# Nanobody variants against a DUF5679 domain-containing protein

The target was a DUF5679 domain-containing protein from Pseudomonadota.

Target sequence: MVMESLPTFTKPASQRWESIPADIRQRLLSNVWCGQCRHETTITNFSGTIKGGDLLLVGKCAECRSDVARVIEGS

Starting nanobody, numbered sequentially along the chain: QLQLVESGGGLVQAGGSLRLSCTASGSTVGMGWFRQGPGKEREFVAYINFILGMIYYADSVKGRFTISRDNAKNTLYLQMNSLKSEDTAVYYCAARPSEDSHRLVWGKGTRVTVSS

Computed backbone of the complex, before any changes:
Amino acid sequence: MVMESLPTFTKPASQRWESIPADIRQRLLSNVWCGQCRHETTITNFSGTIKGGDLLLVGKCAECRSDVARVIEGS
Amino acid sequence: QLQLVESGGGLVQAGGSLRLSCTASGSTVGMGWFRQGPGKEREFVAYINFILGMIYYADSVKGRFTISRDNAKNTLYLQMNSLKSEDTAVYYCAARPSEDSHRLVWGKGTRVTVSS
């Protein structure tokens, strides 16, 4: 097995992330805007934190490896 | 097989407004607008992801341009207000045909010229 990422989540972020159905989680990961590629991409090697009540994922673009982020609103 | 037809380009004076349209011949999961000014690389303008409803704008157009979609007509719009000479470019519609790939299909472009 090759591990593509070792996500580091804070406990609150992990709980929020795990509350999301798996099919929705996959869509959230695969529909992230990459400013460098100027289209959507899959986020990889990502970590998770809670910022301002929202789940923030930070990681790398699967295509160009530039930094990308995804905010998932808490409400 | 997916085809995109842009329309609405033309000559407009600075400070004016113009609305671009793009009709897709089939299903898409996202659509957007890019532009290429004289001697410049093609740059991002605006995009809608239809799966999650996310909308993105380039900083240079925020507050002046509005992207929207008419689902019934399978048509994407770009409302361009407060136009500047810097907005002069060929505007290209782009679409993502399916969730299986992030690649974009491109239209032929429509020319916008902003005169001072």

All structures and effects described here were computed, and none was confirmed by experiment.

## The binder's loops at target R27, N31 and E40

The first trial, P97V in the binder's CDR3 loop, was expected to make little difference. Neither the proline nor the valine kept a steady contact with the target, which may explain why the exchange was tolerated. The modelled pose shifted, and binder F44 came to rest against target R38, but with no net benefit. The starting design remained the incumbent, the best design so far and the basis for the next replacement.

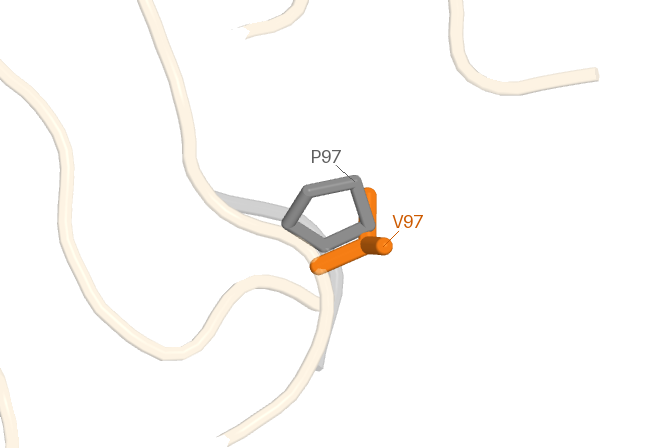
P97V with the old binder overlaid on the new pose, old side chain in gray and new in orange; target residues, blue in close-ups, are too distant to appear here. In every panel, a dashed line is a polar contact in that particular model; some don't hold up in repeat predictions, and the text doesn't count them.

N49S, in CDR2, was expected to hurt. The binder's asparagine had hydrogen-bonded to target N31 and E40 while also lying against E40, and with serine the complex could not be modelled with confidence. Serine can form hydrogen bonds too, but its shorter side chain probably could not bridge the target's loop at N31 and its strand at E40. The incumbent kept N49.

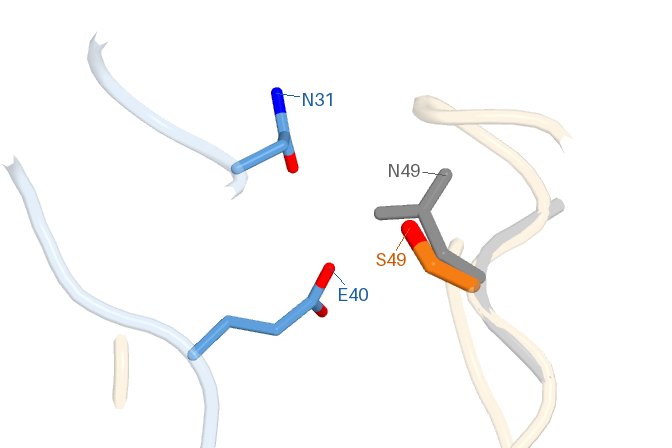
N49S overlaid on the incumbent's pose, with target N31 and E40.

At the start of CDR3, the replacement R96Y was expected to hurt badly. Binder R96 had made a salt bridge with target E40 and a hydrogen bond to target N31. The tyrosine variant had no reliable placement on the target, plausibly because a rigid, neutral ring could neither pair with the charge of E40 nor follow the path of the flexible arginine.

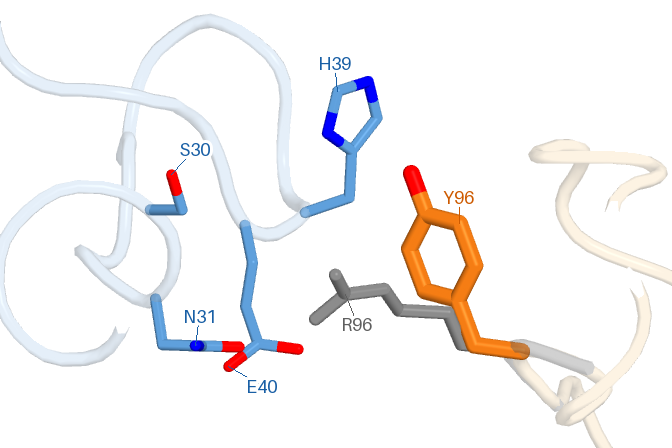
R96Y superimposed on the incumbent's pose, beside target S30, N31, H39 and E40.

R96S put a small polar residue at the same position and was also expected to hurt severely. The prediction again failed to settle on a binding mode. Since serine is unlikely to crowd its neighbours, excess bulk could not account for both results, and the loss of arginine's bonds to target N31 and E40 was the likelier common cause. Neither replacement was kept.

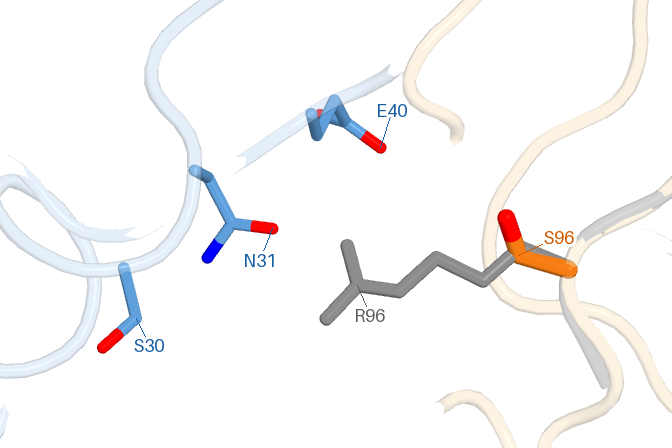
R96S placed on the incumbent's pose, near target S30, N31 and E40.

Further along CDR3, E99W was expected to do considerable harm. Binder E99 had formed a salt bridge with R27, on a helix of the target. Tryptophan removed the negative charge and put a large ring system in its place, and the nanobody's position on the target became uncertain. Either the lost charge or the added size could have been responsible.

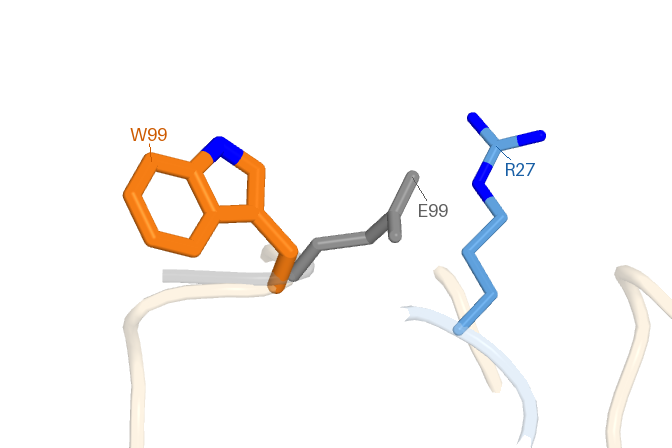
E99W and target R27, with the variant overlaid on the incumbent's pose.

The next trial, E99H, was likewise expected to hurt a great deal, and it yielded no dependable model of the complex. Histidine is smaller and more polar than tryptophan, but it also offers target R27 no negative charge. Together, the two replacements suggested that the salt bridge was what mattered at this position, and E99 stayed.

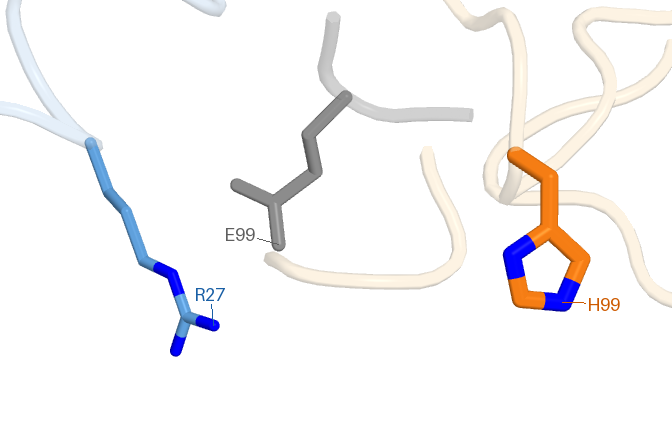
E99H set onto the incumbent's pose, next to target R27.

Back in CDR2, N49H was expected to hurt heavily, more than serine had. Histidine has both a donor and an acceptor, yet no trustworthy pose emerged to show them replacing the asparagine's hydrogen bonds to target N31 and E40. With a smaller and a larger polar residue both faring worse, the site appeared to depend on the length and geometry of the asparagine amide. The incumbent was unchanged.

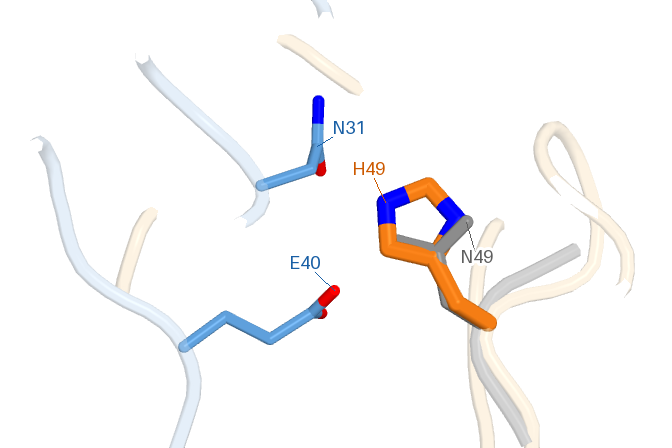
N49H superimposed on the incumbent's pose, with target N31 and E40.

## The target surface from L28 to W33

Y56L, in the binder strand that follows the CDR2 loop, was expected to hurt. The tyrosine had rested against target W33, whereas the leucine variant could not be placed with confidence. Leucine preserved hydrophobic character, so that alone was apparently insufficient. A flat aromatic ring probably suited the tryptophan better than a shorter, branched side chain did, and Y56 was retained.

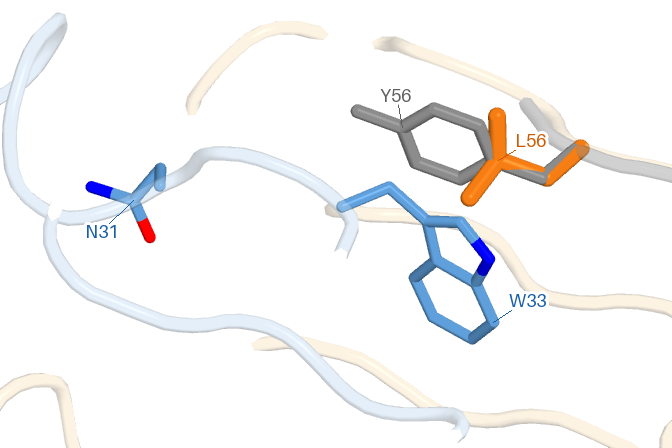
Y56L overlaid on the incumbent's pose, beside target N31 and W33.

In the CDR2 loop itself, L52Y was expected to hurt sharply. Binder L52 had made a nonpolar contact with L28 on the target's helix. Tyrosine added length, a ring and a hydroxyl, and a hydroxyl can be costly to bury without a partner. The predicted complex was too uncertain to show which of these features caused the trouble, and the replacement was dropped.

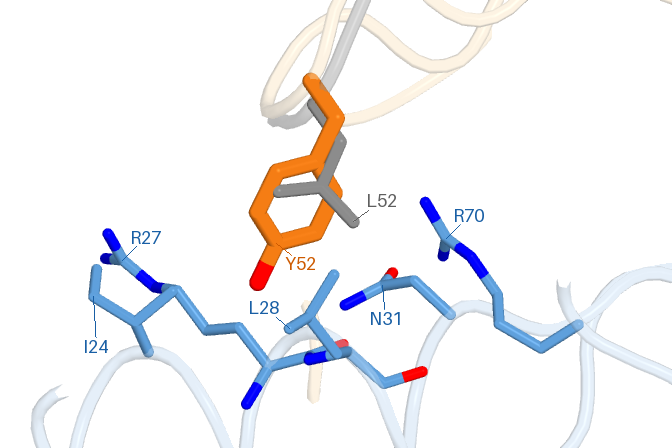
L52Y placed on the incumbent's pose, among target I24, R27, L28, N31 and R70.

R96K, which preserved the positive charge in CDR3, was expected to hurt greatly. Like the tyrosine and serine variants, it had no convincing pose. Lysine could in principle pair with target E40, but it is shorter than arginine and lacks the broad, flat guanidinium group that donates hydrogen bonds in several directions. All three results fitted the inference that binder position 96 needed that group to engage target N31 and E40 at once. The starting design was still the incumbent.

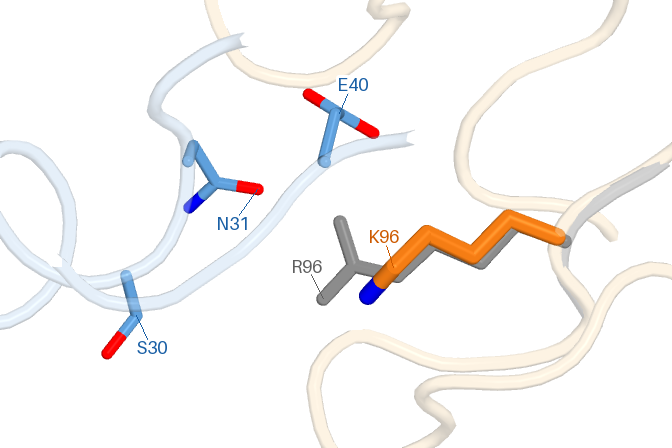
R96K set onto the incumbent's pose, with target S30, N31 and E40.

## CDR2 against the target's helix and R70

The CDR2 replacement M54F was expected to help substantially. The binder's methionine had only grazed target R70, while phenylalanine lay against both R70 and L28, spanning a strand and a helix of the target. Nearby, binder Y56 gained a hydrogen bond to R70. An aromatic ring suits such a site because it offers a broad nonpolar surface to leucine and can also lie along an arginine side chain. The gain probably came from this fuller packing, perhaps aided by the new hydrogen bond. The M54F variant became the incumbent.

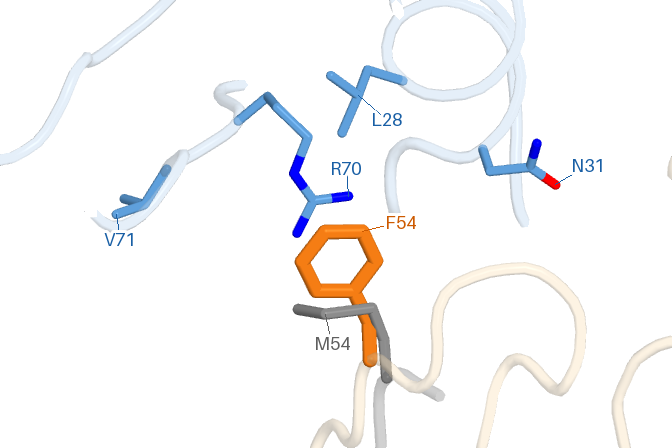
M54F with target L28, N31, R70 and V71.

Made on that background, L52F was expected to help. In the incumbent, binder L52 had touched target R27 and L28. Phenylalanine kept those contacts and extended to target I24 and N31, although the neighbouring binder residue I51 lost its contact with R27. Wider coverage of the helix seemed to outweigh that loss, and the design carrying both F52 and F54 became the incumbent.

The contrast with L52Y suggested that the position could accept a ring and that tyrosine's hydroxyl had been the problem. However, tyrosine had been tested alongside M54 and phenylalanine alongside F54, so the comparison did not isolate the hydroxyl.

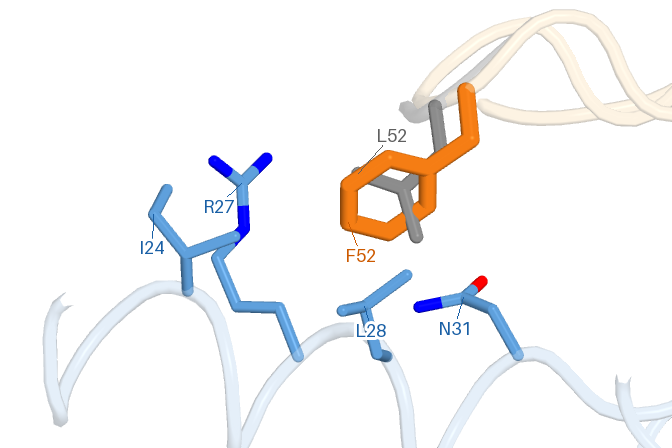
L52F with target I24, R27, L28 and N31.

F54E was expected to hurt. The glutamate formed a salt bridge with target R70, but the ring's packing against target L28 and R70 disappeared, as did the hydrogen bond from binder Y56 to R70. Elsewhere, binder R96 gained a packing contact with target E40. Charged groups give up favorable interactions with water when they pair, so the new bridge may have been worth less than the contacts it displaced. The incumbent kept F54.

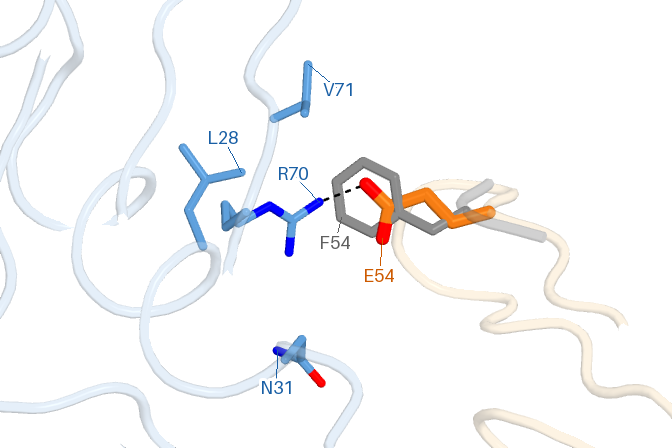
F54E beside target L28, N31, R70 and V71.

## The binder's strands facing target W33

Y47N, in the binder strand leading into the CDR2 loop, was expected to hurt severely. Y47 had lain against target W33 and E40 and had also hydrogen-bonded to E40. With asparagine, the prediction gave no reliable arrangement of the two proteins. The amide could still form hydrogen bonds, but it probably lacked both the reach to meet E40 and the surface to cover W33, and it was not carried forward.

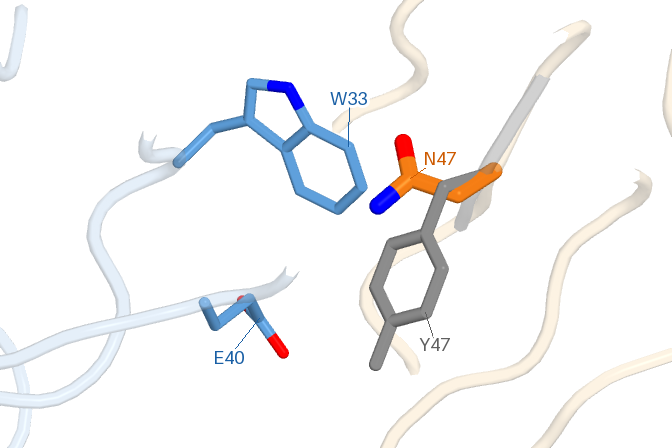
Y47N overlaid on the incumbent's pose, with target W33 and E40.

On the other side of the loop, Y56T was expected to do major harm. In the incumbent, binder Y56 both contacted target W33 and hydrogen-bonded to target R70, and the threonine variant's placement was uncertain. Threonine carries its hydroxyl close to the backbone and has no ring, so it was unlikely to serve either role. This agreed with Y56L in pointing to a need for a long aromatic side chain, although the two replacements were made on different incumbents. Y56 stayed.

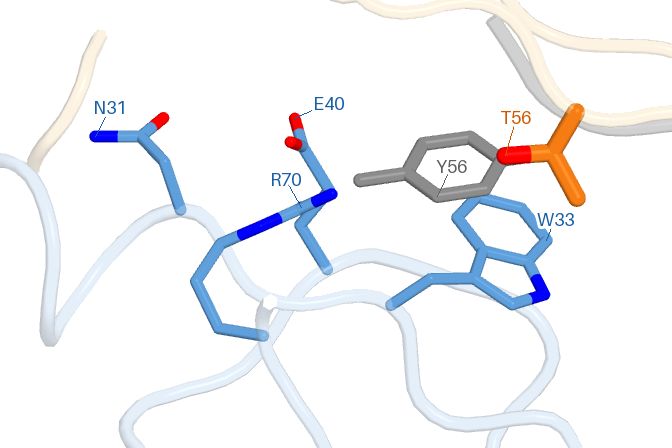
Y56T superimposed on the incumbent's pose, among target N31, W33, E40 and R70.

Y47V was expected to hurt badly as well, and no well-defined complex was predicted. Valine is hydrophobic and generally comfortable in a strand, but its side chain cannot hydrogen-bond to target E40 and offers little surface to target W33. Neither a small polar residue nor a small nonpolar one had substituted for binder Y47, which suggested that its size, perhaps together with its hydroxyl, was important. The incumbent stood.

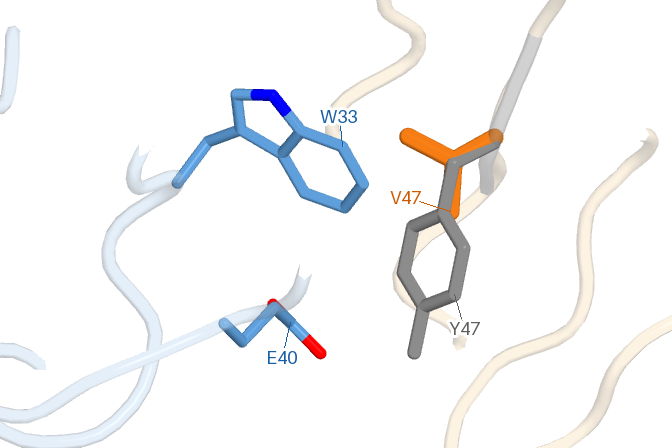
Y47V placed on the incumbent's pose, near target W33 and E40.

## The interface as a whole

The best design overall carried M54F and L52F, and it was predicted to bind far better than the starting nanobody, with a confidently modelled interface.

Final sequence: QLQLVESGGGLVQAGGSLRLSCTASGSTVGMGWFRQGPGKEREFVAYINFIFGFIYYADSVKGRFTISRDNAKNTLYLQMNSLKSEDTAVYYCAARPSEDSHRLVWGKGTRVTVSS

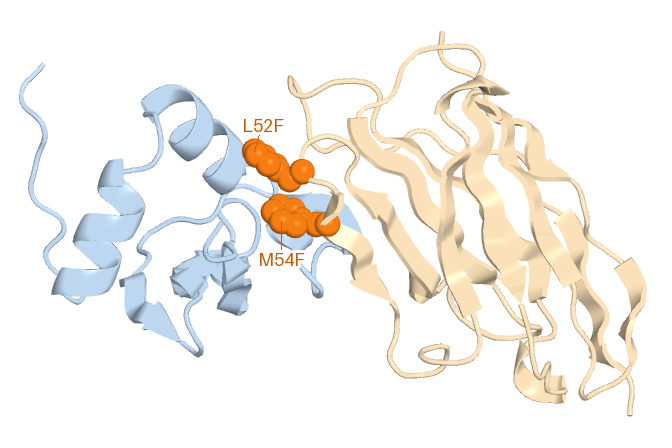
The whole final complex, with the target in pale blue, the binder in pale orange and the side chains from L52F and M54F as orange spheres.

Several contacts in this model came from positions that were never varied, so their importance remained untested. Binder F34 and R42 met target R38, the latter through a backbone hydrogen bond, and binder F44 lay against target W33. In CDR3, H102 hydrogen-bonded to the backbone of target S30 and touched target E40 and T41, while L104 rested on target H39. The starting salt bridge between binder E41 and target R38 was absent from the final model.

The predictions favored a binder with closely matched polar contacts: asparagine at 49 and arginine at 96 for target N31 and E40, and a negative charge at 99 for target R27. Around these they favored aromatic side chains, with tyrosines at 47 and 56 to cover target W33 and hydrogen-bond to target E40 and R70 respectively, and phenylalanines at 52 and 54 to cover the target's helix and reach across to R70. Position 97 accepted either proline or valine. The predictions disfavored shrinking either tyrosine, resizing N49, removing the charge at 99 or replacing R96, even with lysine. They also argued against glutamate at 54 and, at least alongside M54, tyrosine at 52, both places where a plain nonpolar ring fared best.